The target is a hemerythrin-like domain-containing protein from Sphingobacterium.

Target sequence: MEKFEDQWQDDDADVGRKVREATFNDEEIGRLREKLKSLLVKFAEHKLIEGELYPFFRDQKVQEEYDHTVLLIEKRHAEIKELFSVKDN

Starting nanobody, numbered sequentially along its chain: EVQLVESGGGLVQPGGSLRLSCAASGFIFMFYDMSWVRQAPGKGLEWIGRISFLDYTWYNPSLKSLVTISRDNSKNTLYLQMNSLRAEDTATYYCATPARPLRGLTTEDYWGQGTTVTVSS

All structures and binding effects described here are computed predictions, not measurements.

## Round 1: P101M

With P101M in CDR3, the nanobody ranks far lower than the starting design, which remains the parent sequence. The proline rests against target W8, whereas the methionine variant cannot be placed reliably. Proline restricts the backbone, so it may help hold the loop in shape.

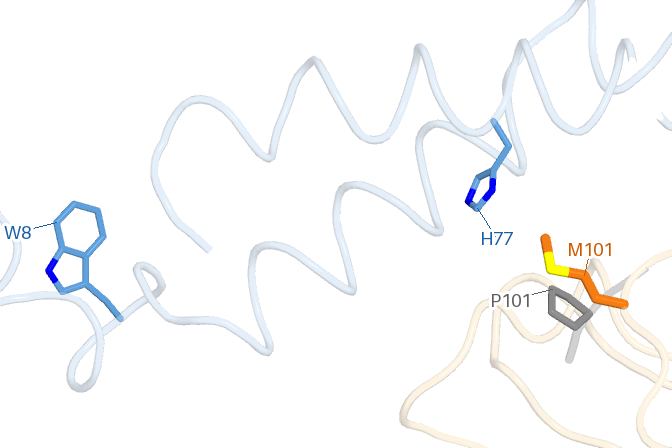
P101M beside target W8 and H77, with the old side chain gray, the new one orange and target residues blue. Each close-up shows one of several predicted models, with close polar atoms joined by dashes; only those that persist from model to model count as bonds in the text.

## Round 2: G26R

The CDR1 change G26R leaves the ranking about level and is not kept. Glycine forms a backbone-to-backbone hydrogen bond with target D10; arginine forms one with target W8 instead and leans on D10. Binder F31 and P101 lose their packing against W8, and binder L54 leaves target L40, possibly offsetting any gain.

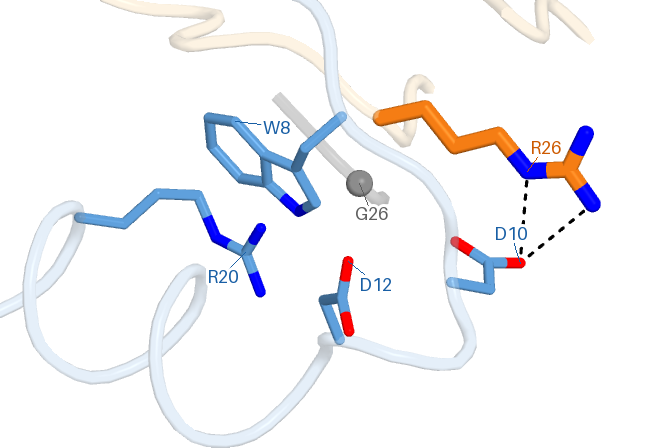
G26R with target W8, D10, D12 and R20.

## Round 3: M30G

By the model, M30G makes the nanobody less likely to bind, and the parent sequence stands. This CDR1 methionine lies against target T23, F24 and R33, while its backbone hydrogen-bonds to R33. The variant has no dependable pose, perhaps because glycine removes that packing and loosens the loop.

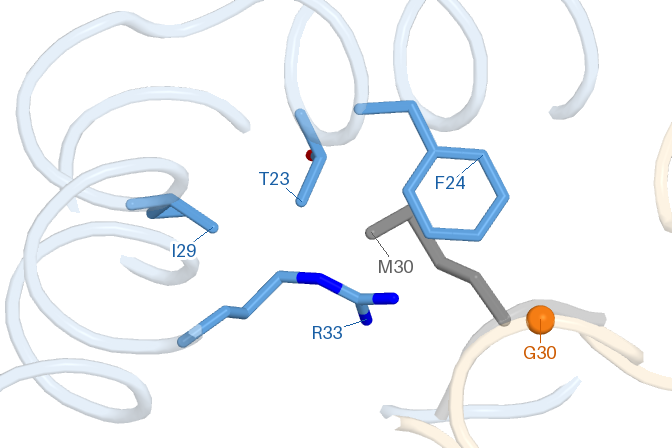
M30G with target T23, F24, I29 and R33.

## Round 4: L54F

L54F, in CDR2, is predicted to bind more weakly and is set aside. Leucine fits among target R33, L36, K37 and L40 on a helix face. Phenylalanine is also hydrophobic, but its ring may be too bulky here, although the variant's placement is too uncertain to confirm this.

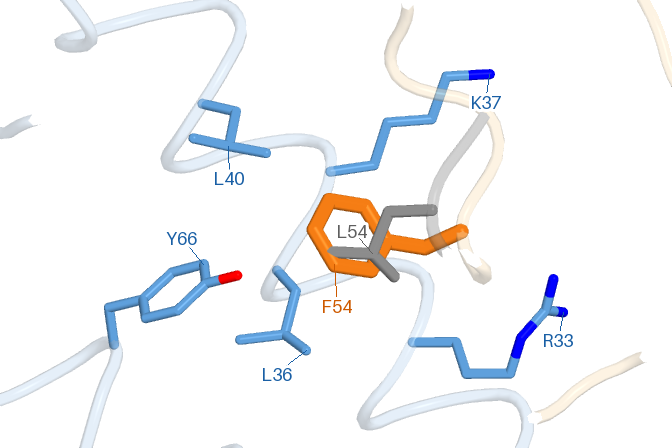
L54F with target R33, L36, K37, L40 and Y66.

## Round 5: P98W

The CDR3 variant P98W ranks lower than the parent sequence and is dropped. Proline only grazes target F4, and tryptophan yields no trustworthy arrangement. Lost contact explains little, so an effect on loop shape seems more plausible.

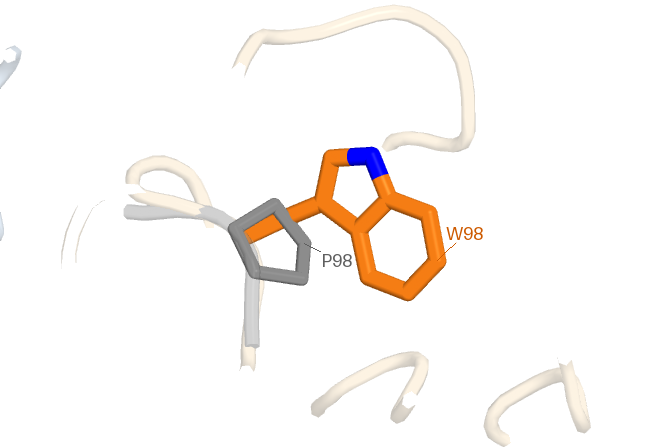
P98W, with the variant laid onto the parent's pose and no target residue near enough to draw.

## Round 6: D55S

The modelled interface deteriorates sharply with D55S, so aspartate stays. In the parent sequence, this CDR2 residue forms a salt bridge with target K37. Neutral serine cannot pair charges, which may be why the prediction settles on no clear binding mode.

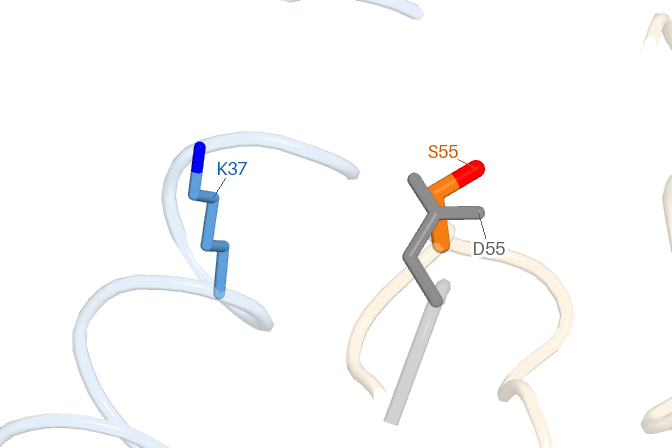
D55S with target K37.

## Round 7: Y110T

Y110T, at the end of CDR3, is predicted to bind far more weakly and is rejected. Tyrosine packs against target K3 and F4 and hydrogen-bonds to the F4 backbone. The variant cannot be positioned with confidence; threonine is probably too short to support this target loop.

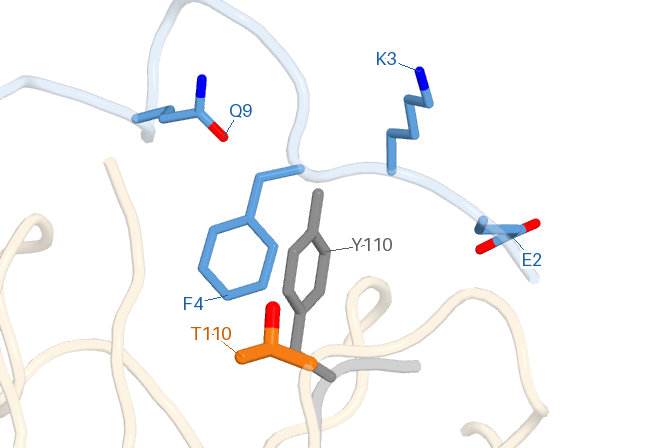
Y110T laid onto the parent's pose, with target E2, K3, F4 and Q9.

## Round 8: D109H

D109H ranks about the same as the parent sequence, which is retained. The CDR3 aspartate sits against the like-charged target E2, while histidine merely brushes target M1, E2 and E52. Binder R50 and R103 gain packing on target Y54 and V70, respectively, and binder W58 moves its hydrogen bond from the target L53 backbone to H46. Removing the apparent repulsion brings no net benefit.

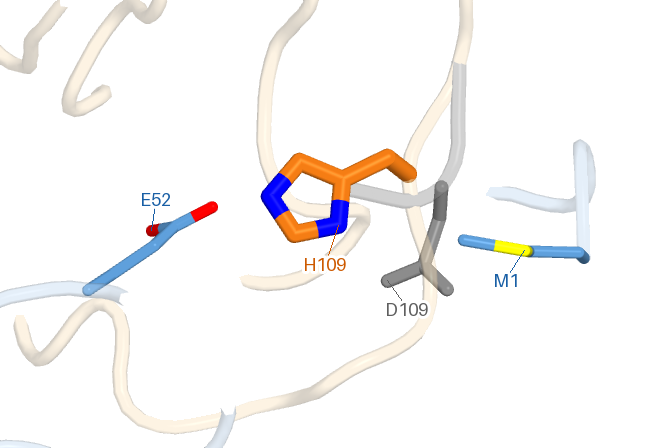
D109H with target M1 and E52, the old binder laid onto the new pose.

## Round 9: G104L

With G104L the modelled interface improves, and this variant becomes the parent sequence. Glycine has no consistent target contact, whereas leucine reaches from CDR3 to target P55, F57 and Y66. Covering this hydrophobic patch probably accounts for the gain, which comes even though binder D55 loses its salt bridge to target K37. Binder W58 also exchanges its hydrogen bond to the target L53 backbone for one to H46.

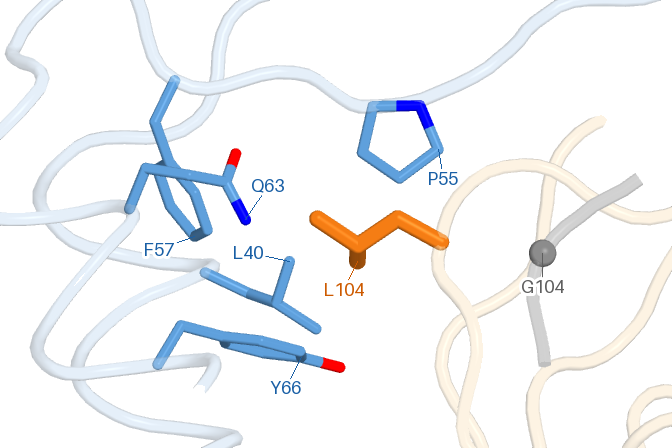
G104L with target L40, P55, F57, Q63 and Y66.

## Round 10: M30G

Applied to the new parent sequence, M30G again ranks lower and is discarded. The backbone hydrogen bond to target R33 survives, but methionine's packing on target T23, F24 and R33 disappears. Binder G26 and I28 lose their backbone bonds to target D10 and W8, and binder F31 trades target H77 for R33. The methionine thus appears to steady much of CDR1.

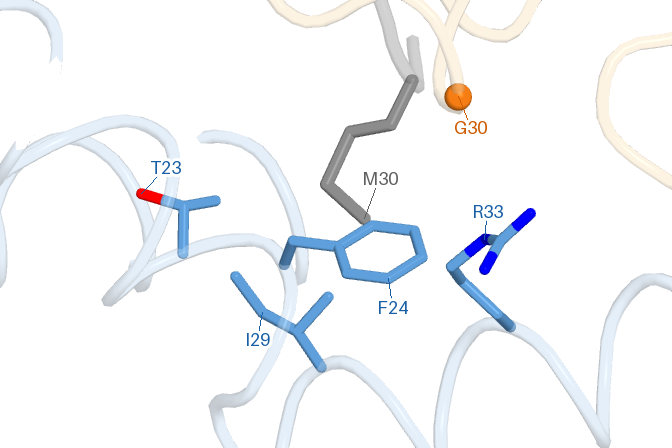
M30G in the new parent, with target T23, F24, I29 and R33.

## Round 11: L54H

The model finds L54H less likely to bind, so leucine stays. Histidine keeps the contacts with target R33, L36, K37 and L40 and adds a hydrogen bond to target Y66. Among several shifts nearby, binder R50 loses a salt bridge to target E52. Together with L54F, this suggests that the site prefers an aliphatic side chain to a ring.

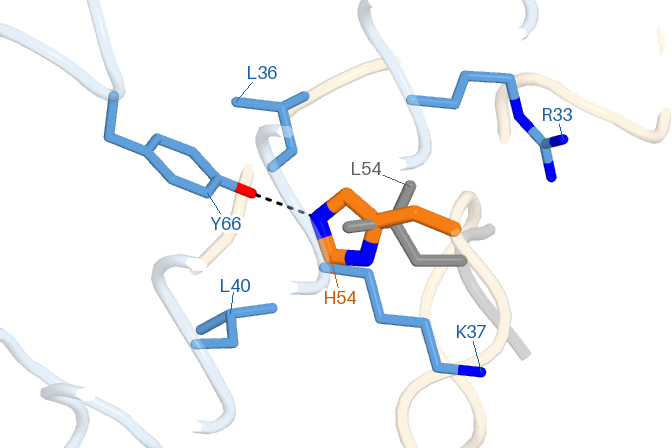
L54H with target R33, L36, K37, L40 and Y66.

## Round 12: W58F

W58F, in CDR2, is predicted to bind more tightly and is carried forward. Phenylalanine preserves the packing against target H46, L53 and P55 while giving up tryptophan's hydrogen bond to H46. That bond seems dispensable. The smaller ring may fit more easily, but the contacts alone do not explain the gain.

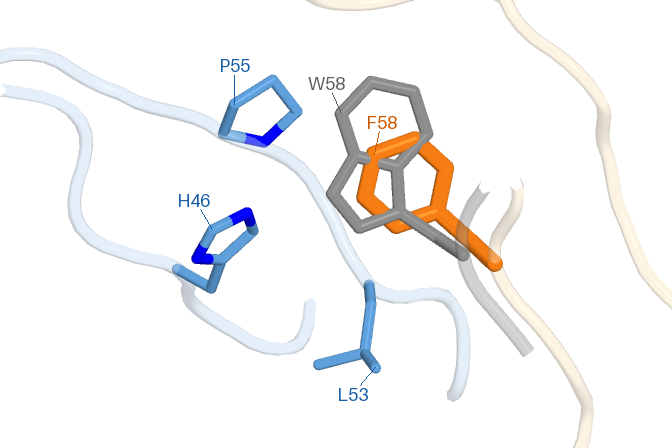
W58F with target H46, L53 and P55.

## Round 13: M30D

Under M30D the modelled interface deteriorates greatly, and the change is not kept. Like glycine, aspartate retains only the backbone hydrogen bond to target R33, forming no salt bridge with it. Both replacements point to a need for methionine's nonpolar reach toward target T23 and F24, and a charge there may carry an added cost.

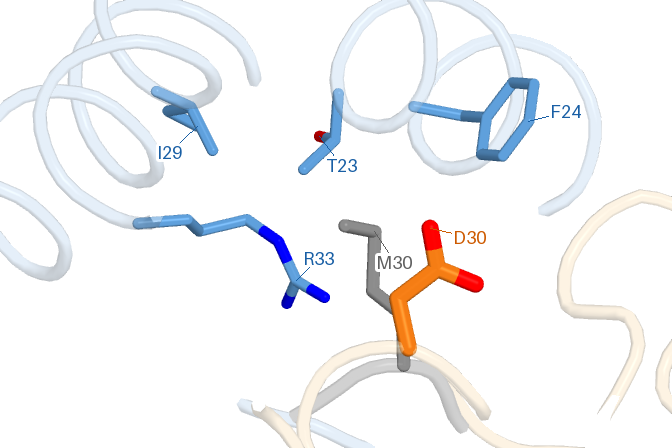
M30D with target T23, F24, I29 and R33.

## Round 14: Y56F

Y56F ranks higher and joins the parent sequence. The CDR2 tyrosine lies against target K37 and L40; phenylalanine keeps both and adds target V41, suggesting that this largely nonpolar surface suits a ring without a hydroxyl. Farther away, binder L102 gains contact with target E74, and binder Y110 packs against target E2 and hydrogen-bonds to its backbone.

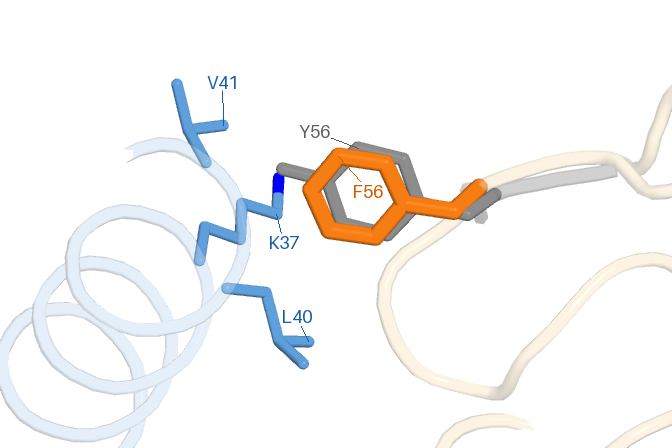
Y56F with target K37, L40 and V41.

## Round 15: L104I

By the model, L104I is far less likely to bind, and leucine is retained. Isoleucine keeps leucine's current contacts with target F57 and Y66 and adds P55, while binder L102 loses target E74. These small differences hardly explain so large a fall. Branching next to the backbone may strain CDR3.

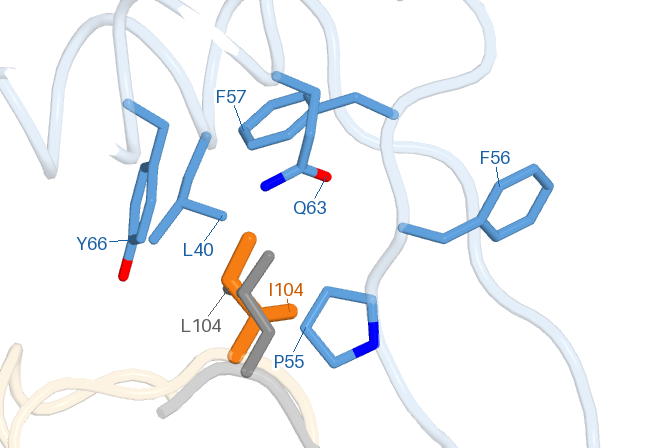
L104I with target residues including L40, P55, F57, Q63 and Y66.

## Round 16: L102M

Predicted binding is essentially unchanged by L102M, so the parent sequence stands. Either side chain at this CDR3 position contacts target W8, V70, I73 and E74, suggesting some tolerance for similarly sized hydrophobic residues. Binder I28 gains packing on target W8, while binder D55 loses a salt bridge to target R33 and binder Y110 loses target K3.

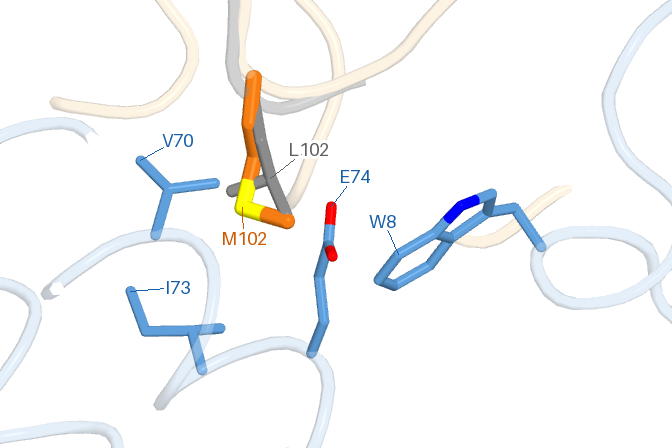
L102M with target W8, V70, I73 and E74.

## The resulting design and the target's preferences

The best design of the series carries G104L+W58F+Y56F. It ranks far higher than the start, and its interface is predicted with confidence.

Final sequence: EVQLVESGGGLVQPGGSLRLSCAASGFIFMFYDMSWVRQAPGKGLEWIGRISFLDFTFYNPSLKSLVTISRDNSKNTLYLQMNSLRAEDTATYYCATPARPLRLLTTEDYWGQGTTVTVSS

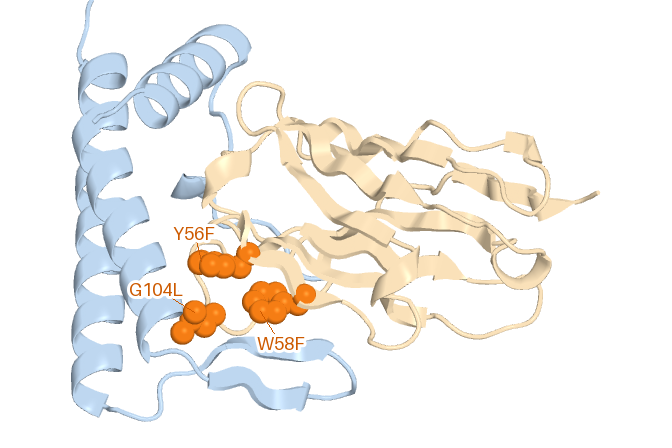
The final complex, with the target pale blue, the binder pale orange and side chains that differ from the start as orange spheres.

The predictions favor closely fitted hydrophobic packing from all three binder loops. In CDR1, they favor methionine at position 30 against target T23, F24 and R33. In CDR2, they favor leucine at 54 on the helix bearing target L36, and phenylalanines at 56 and 58, facing target L40 and V41 and target H46, L53 and P55, respectively. Aspartate at 55 supplies a charge partner for target K37 or R33.

In CDR3, the preferred residues are leucine at 104 against target F57 and Y66, tyrosine at 110 along target E2 to F4, and prolines at 98 and 101. Position 102 accepts leucine or methionine.

The same predictions argue against glycine or aspartate at binder position 30, rings at 54, serine at 55, isoleucine at 104, threonine at 110, and bulky replacements for either proline. On this surface they appear to favor side-chain shape over an additional hydrogen bond.